The starting design was an antibody Fv placed against Spx, a transcriptional regulator from Lactococcus.

Target sequence: MIRLYYDLRNSSSRKAIEWFKSMNIEISIKRIQSITRGELLHALYLSDDGFTAILKGKAGNDIERMKNEVQQMNFSEAVDFILVHTELLKVPIILDENKLMIGFNSEEIRKFTSRAYRRLEV

Starting design: VH: EVQLVQSGAEVKKPGASVKVSCKASGYSLISSDSHWVRQAPGQGLEWIGYISLSYGRTTYRRKFQGRVTMTADTSTSTVYMELSSLRSEDTAVYYCARTSKSTYALEYWGQGTLVTVSS VL: DVQVTQSPSSLSASVGDRVTITCRSSQSIYSIDSLSFLSWYLHKPGKAPQLLIYEASNRASGVPDRFSGSGSGTDFTLTISSLQPEDFATYYCQQQAFEVDTFGQGTKVEIK

Co-folded model of the target and the binder:
Amino acid sequence: MIRLYYDLRNSSSRKAIEWFKSMNIEISIKRIQSITRGELLHALYLSDDGFTAILKGKAGNDIERMKNEVQQMNFSEAVDFILVHTELLKVPIILDENKLMIGFNSEEIRKFTSRAYRRLEV
Amino acid sequence: EVQLVQSGAEVKKPGASVKVSCKASGYSLISSDSHWVRQAPGQGLEWIGYISLSYGRTTYRRKFQGRVTMTADTSTSTVYMELSSLRSEDTAVYYCARTSKSTYALEYWGQGTLVTVSS
Amino acid sequence: DVQVTQSPSSLSASVGDRVTITCRSSQSIYSIDSLSFLSWYLHKPGKAPQLLIYEASNRASGVPDRFSGSGSGTDFTLTISSLQPEDFATYYCQQQAFEVDTFGQGTKVEIK
Repeated sequence: MIRLYYDLRNSSSRKAIEWFKSMNIEISIKRIQSITRGELLHALYLSDDGFTAILKGKAGNDIERMKNEVQQMNFSEAVDFILVHTELLKVPIILDENKLMIGFNSEEIRKFTSRAYRRLEV
Repeated sequence: EVQLVQSGAEVKKPGASVKVSCKASGYSLISSDSHWVRQAPGQGLEWIGYISLSYGRTTYRRKFQGRVTMTADTSTSTVYMELSSLRSEDTAVYYCARTSKSTYALEYWGQGTLVTVSS
Repeated sequence: DVQVTQSPSSLSASVGDRVTITCRSSQSIYSIDSLSFLSWYLHKPGKAPQLLIYEASNRASGVPDRFSGSGSGTDFTLTISSLQPEDFATYYCQQQAFEVDTFGQGTKVEIK
């Protein structure tokens, strides 16, 4: 099952949700604030760059301060801190058992379709 | 059990400011949004704005922009709303309300704080 | 800003009546899985508002099944299937799909 963690006021989140809807692909859609420890760990495992991949880049002073605090933590501490401060996370976070996409990219999102499914849509 | 407890009634003169507090008890709402809603006598509910307790970001209704400030103290699970340059039409019951982690709906409400602005 | 308008502004009804209240948005309300970001609240004098319905059709915890919500796009309905004495109150819809949230003006349900 594909899981999508979103923020309602984020345009990439809405674009991704609408893409899966247009493709008639069933997904589990939840607010970013409801992300579990297990799902966050899974996203980190699937990521190429760990925390760099999932944490917001340029942001306001509060986000940057918290990111600096995270850099001083061990891995377990950092994960627990992020679960309390989910505003640090990029949105949307989209994953299944073996694939991860962060944000919206119209070409990359296609990796969530089966080869057979894409052929049937021709 | 989640409870939102607001500070007591206030009487103010025009031009003054008021600061209303809203403390959550029962569990932490760090990941929820905190909203403020008011009802003037004989009027409906009016949304003022919200603060995200997760990162202290605020959005205010345009008519309150520049007169309202919302702040949070996550260590005490308390949110504050300050309304400045008070006018008689600001006389109302002020409610705090919060979402849960799973919905954007206002699931939890405080008891309300009467603010009276009179000459 | 997105405006939401309730109809009627007030109504008189008897215990046991079916009551229908509508909420119309000036713009289409965003939805996920056909669940629109629109909520309904009950408000009695001297008490805090109470959430009844969220995402257009989901009952909040502890809300009796005589309350139901429906609608999508711009048109939404709250239905009370058999009005009870405790249901005499003012009802509000609220949209939560845009930058600022907006309440309807309210619908007062009074005893006939």

All structures and binding outcomes described here were computed rather than measured. Residues are numbered sequentially along each chain, and those of the binder are marked VH or VL.

In CDR-H3, VH Y104 lay against Spx Y6, L8 and R31, while neighbouring residues made backbone hydrogen bonds with Spx R31. CDR-L1 covered an adjoining, largely hydrophobic surface that included Spx I17 and I29, and VL D101 formed a salt bridge with Spx R9. CDR-H1 and CDR-H2 rested near Spx I63, V84 and E87.

Following VH S54->Y, VL D33->W and VL F37->Y, predicted binding was reduced. Originally, VH S54 had touched Spx E87, VL D33 had grazed Spx I29, and VL F37 had rested on Spx L8. The larger side chains may have crowded these sites, but the mutant could not be placed reliably, and the starting sequence remained the working design.

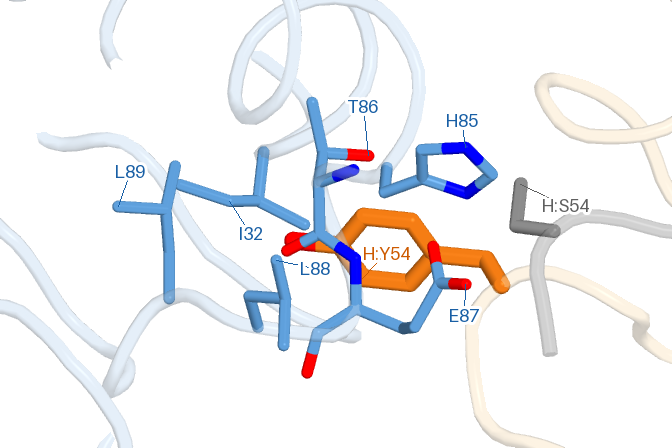
VH S54->Y is overlaid on the earlier pose near Spx H85, T86 and E87, with the old side chain gray, the new one orange and target residues blue. Dashes in these pictures mark polar contacts in a single prediction; the discussion ignores those that don't recur across predictions.

With VH I30->V, VH Y55->D and VL Y30->L, the complex was expected to form less readily. The original side chains had met Spx V84, Spx I63 and E87, and Spx L8, R14 and E18, respectively. Shrinking all three may have removed too much packing, although no dependable pose emerged to confirm this.

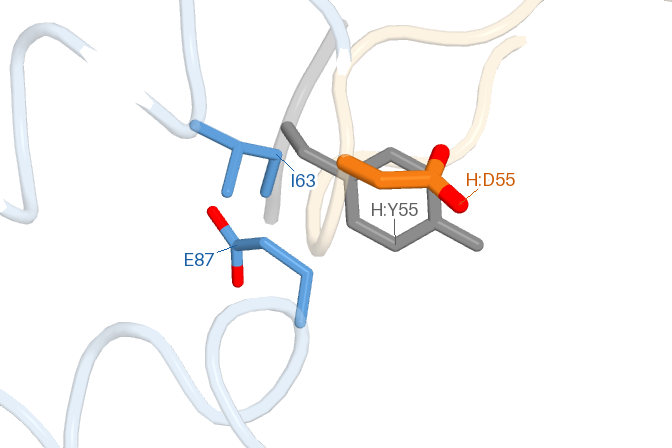
VH Y55->D is superimposed on the earlier pose beside Spx I63 and E87.

The combination of VH S102->Y, VL Y30->H and VL E99->Q amounted to a large downgrade in modelled binding. VH S102 and VL E99 had only brushed Spx R31 and R9, respectively, whereas VL Y30 had hydrogen-bonded to Spx E18. The mutant's placement was uncertain, so the contacts could not explain the size of the loss.

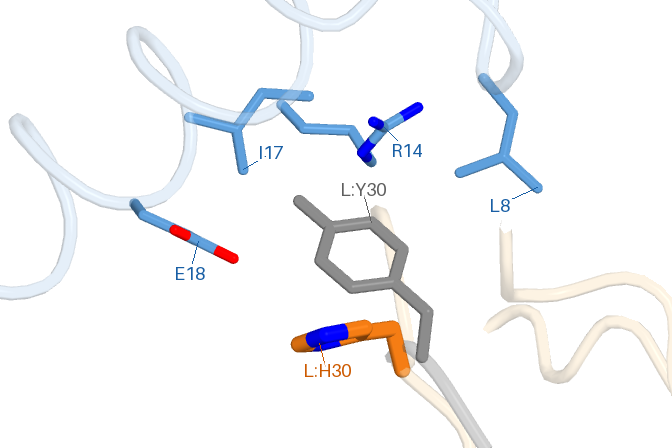
VL Y30->H is shown with Spx L8, R14, I17 and E18.

Once VH T103->Y, VL Y30->L and VL F37->L were made, the binder was predicted to grip Spx more loosely than the working design did. Both VL rings had lain against Spx L8, and VH T103 had shared a backbone hydrogen bond with Spx R31. Losing the rings together may have uncovered the target leucine, but the new contacts were unresolved.

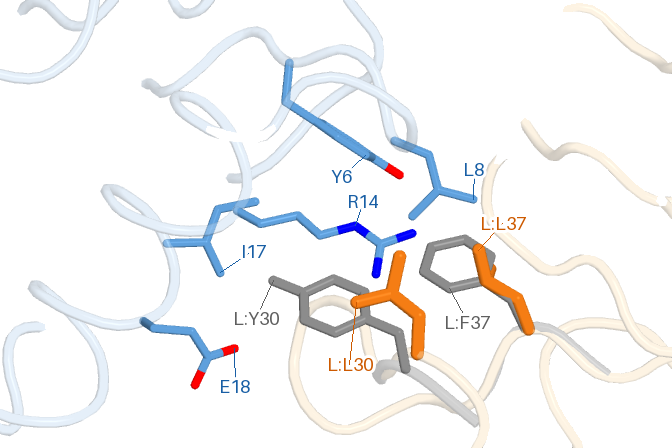
VL Y30->L and VL F37->L are laid onto the earlier pose near Spx Y6, L8, R14 and E18.

After VH S100->M and VL F37->Y, computed binding was reduced, with no convincing pose. VH S100 had made a backbone hydrogen bond with Spx R31, and the VL mutation added a hydroxyl to a ring that had faced the nonpolar Spx L8. Both mutants carrying this tyrosine fared worse, suggesting a poor fit, although it was never tested alone.

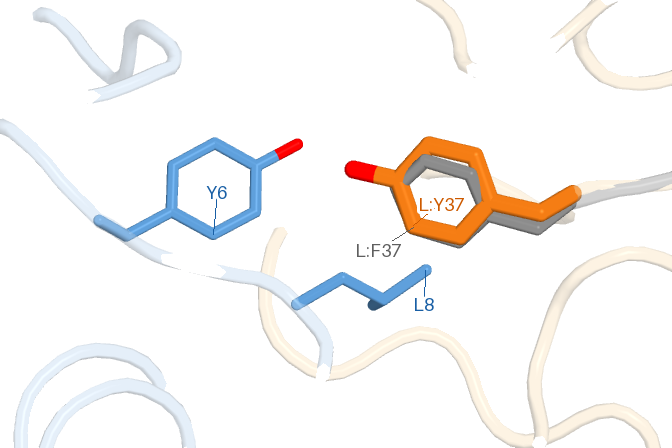
VL F37->Y is overlaid on the earlier pose beside Spx Y6 and L8.

When the binder underwent VH Y55->E and VL F98->W, its complex was predicted to form more readily. VL F98 had only skimmed Spx R9, but the broader tryptophan spread over Spx L8, R9, S13, R14 and I17. VH E55 exchanged the tyrosine's contacts with Spx I63 and E87 for a salt bridge to Spx K56 and a hydrogen bond to Spx N10, despite approaching the like-charged Spx D7. The pose shifted, bringing VH Y50 onto Spx R9 and breaking the backbone bonds of VH S100 and VH T103 with Spx R31. Either mutation could have driven the gain, and both entered the working design.

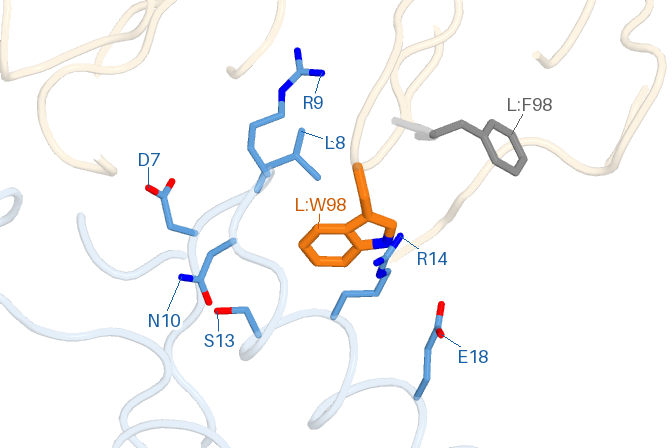
VL F98->W is shown near Spx L8, R9, S13 and R14, with the old binder laid onto the new pose.

The pair VL D33->E and VL Q96->L was neutral for predicted binding. The longer glutamate reached Spx I29 and hydrogen-bonded to its backbone, while the leucine lost a faint contact with Spx R9. Even with a new salt bridge between VH D33 and Spx R9, there was no clear net benefit, and neither mutation was kept.

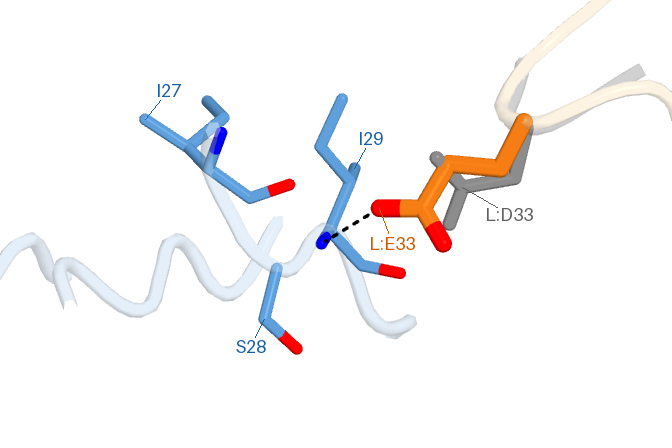
VL D33->E is shown beside Spx I27, S28 and I29.

Once VH I30->V, VH S102->E and VL Y30->L were introduced, the modelled grip was tighter than that of the working design. VH V30 retained Spx D62 but released I63 and E87, and VL L30 was peripheral, as the tyrosine had become in the shifted pose. VH E102 gained a backbone hydrogen bond with Spx R31, and VL D33 paired with Spx K30, suggesting that acidic residues suited this basic strand. All three mutations were carried forward, including two that had appeared in poorer mutants of the starting design.

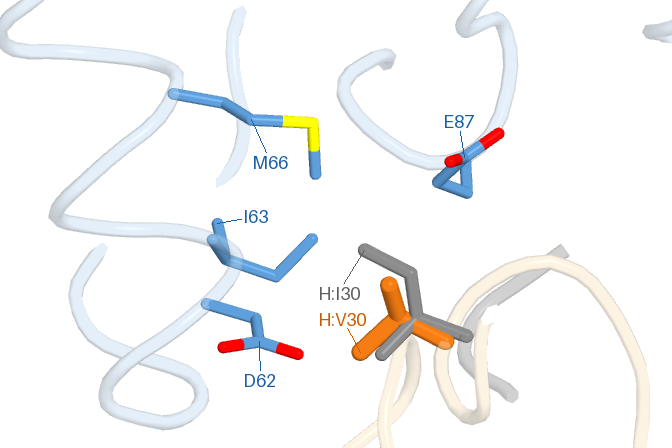
VH I30->V is shown with Spx D62, I63, M66 and E87.

Following VL I32->L, VL D33->E and VL V100->Q, predicted binding fell. VL L32 moved from Spx Y6 and I29 to I17, VL E33 lost the salt bridge with Spx K30, and VL Q100 found no stable partner. The binder also shifted, breaking the backbone bond between VH S54 and Spx K56. New contacts with Spx R31, Q33 and V84 apparently failed to compensate, and the mutant was discarded.

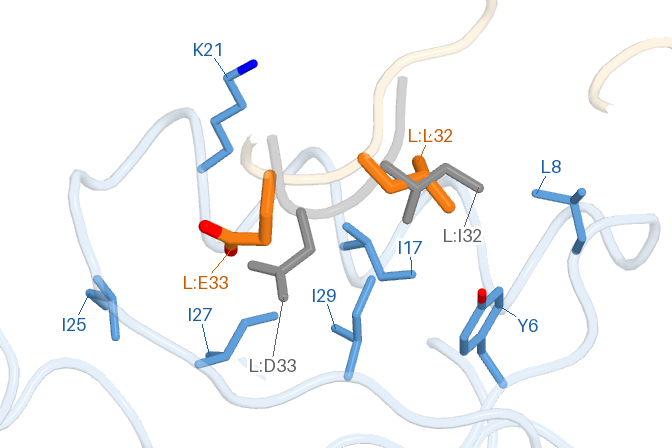
VL I32->L and VL D33->E appear near Spx Y6, I17, K21 and I29, with the old binder laid onto the new pose.

With VH D33->T, VL A97->S and VL E99->D, the complex was expected to assemble more readily. The shorter VL D99 preserved the salt bridge to Spx R14, VL S97 lost a backbone hydrogen bond with Spx R9, and VH position 33 had no lasting contact before or after. The backbone bond with Spx R31 passed from VH E102 to VH K101. These changes did not clearly explain the gain, but the mutant became the working design.

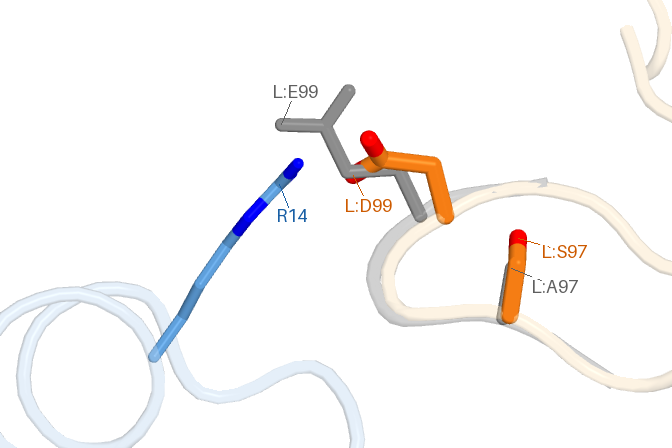
VL E99->D and VL A97->S are shown with Spx R14.

Together, VH V30->R, VH S31->Y and VH T103->D were a severe downgrade to computed binding. VH R30 abandoned the packing against Spx D62 and I63 and brought its positive charge near Spx R65. VH Y31 leaned on Spx E87 without the serine's hydrogen bond, and VH D103 scarcely reached Spx R31. Repulsion and the lost bond were plausible causes, and the mutant was dropped.

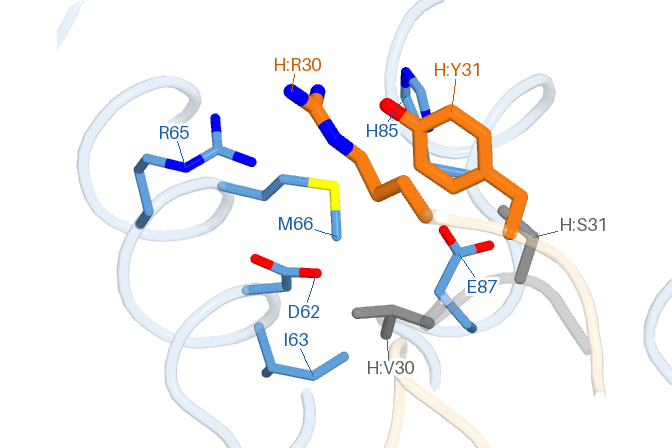
VH V30->R and VH S31->Y are shown among Spx D62, I63, R65 and E87.

Once VH V30->I, VL I32->L and VL Q96->M were made, the binder was predicted to hold Spx about as tightly as before. VH I30 added contact with Spx E87, VL L32 kept Spx Y6 while trading I29 for I17, and VL M96 stayed at the fringe of Spx R9. The changes seemed mainly to redistribute packing, and the working design was retained.

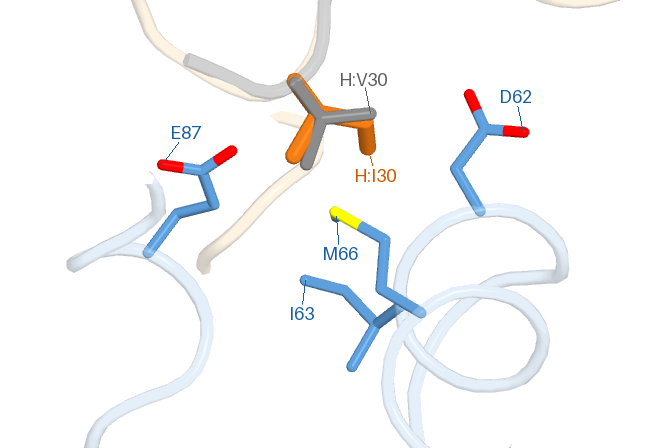
VH V30->I is shown beside Spx D62, I63, M66 and E87.

Following VH S31->A, VH R57->T and VH T103->N, predicted binding was enhanced. VH T57 kept the hydrogen bond to the Spx R9 backbone while removing a positive charge near that arginine, which may have helped VH E55 settle against Spx D7 and R9. VH A31 gave up the hydrogen bond to Spx E87, so that bond appeared dispensable here. VH N103 only grazed Spx R31, but VH E102 regained its backbone bond there. All three mutations were adopted.

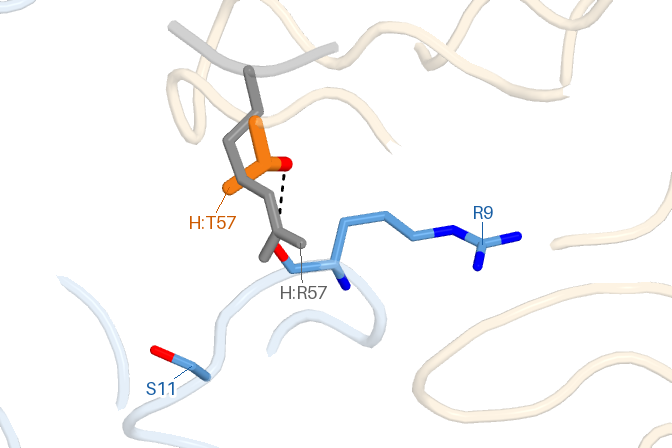
VH R57->T is shown with Spx R9 and S11.

When the binder underwent VH Y50->E, VL D33->W and VL W98->D, the complex was expected to form far less readily. VL D98 retained Spx R14 but lost the tryptophan's coverage of Spx L8, S13 and I17. VL W33 reached Spx Y6, R14 and I17 at the expense of the Spx K30 salt bridge, and VH E55 lost packing. Although VH E50 gained a salt bridge with Spx R9, this apparently could not offset the losses, and the mutant was set aside.

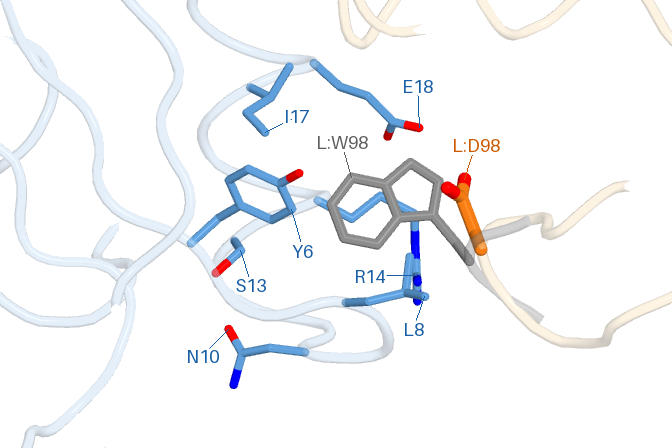
VL W98->D is shown among Spx L8, S13, R14 and I17.

The set VH Y50->L, VH L53->D and VH T57->R represented a downgrade in modelled binding. VH L50 still touched Spx R9, but VH D53 lost a marginal contact with Spx A59, and VH R57 lacked the threonine's bond to the Spx R9 backbone. VH S54 and VH E55 also lost contacts, suggesting that CDR-H2 had loosened as a whole. None of these mutations was kept.

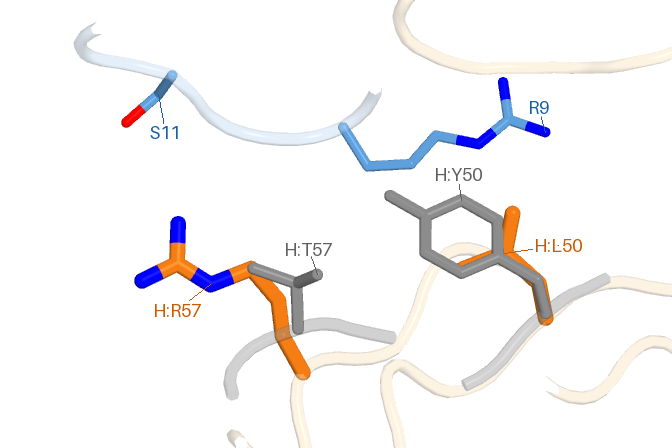
VH Y50->L and VH T57->R are shown with Spx R9 and S11.

The best design therefore carried I30->V, S31->A, D33->T, Y55->E, R57->T, S102->E and T103->N in VH, and Y30->L, A97->S, F98->W and E99->D in VL. Its interface was modelled with confidence, and it was predicted to bind far better than the starting design.

Final design: VH: EVQLVQSGAEVKKPGASVKVSCKASGYSLVASTSHWVRQAPGQGLEWIGYISLSEGTTTYRRKFQGRVTMTADTSTSTVYMELSSLRSEDTAVYYCARTSKENYALEYWGQGTLVTVSS VL: DVQVTQSPSSLSASVGDRVTITCRSSQSILSIDSLSFLSWYLHKPGKAPQLLIYEASNRASGVPDRFSGSGSGTDFTLTISSLQPEDFATYYCQQQSWDVDTFGQGTKVEIK

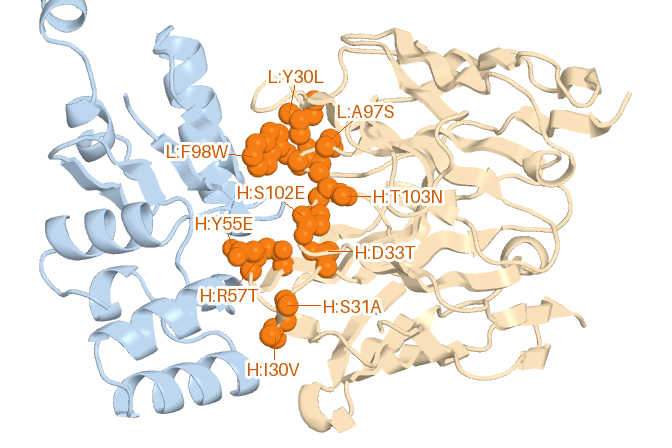
The final complex is shown with Spx in pale blue, the binder in pale orange and the side chains that differ from the start as orange spheres.

Overall, the predictions favoured a hydrophobic centre around Spx L8, with the aromatic VH Y104, VL F37 and VL W98 against it and the aliphatic VL I32 on nearby Spx Y6 and I29. Around this centre they favoured acidic side chains facing basic ones: VH E55 with Spx K56, VL D33 with Spx K30, VL D99 with Spx R14 and VL D101 with Spx R9. Spx R9 was further held by the ring of VH Y50 and the small, polar VH T57, while CDR-H3 made backbone hydrogen bonds with Spx R31. Valine or isoleucine suited VH position 30, beside Spx D62.

The predictions argued against positive charge near Spx R9 or R65, against sacrificing aromatic coverage for extra acidic residues, and against disturbing CDR-H2 once it was seated at Spx K56. Because every mutant combined several mutations, these preferences remained inferences about individual positions.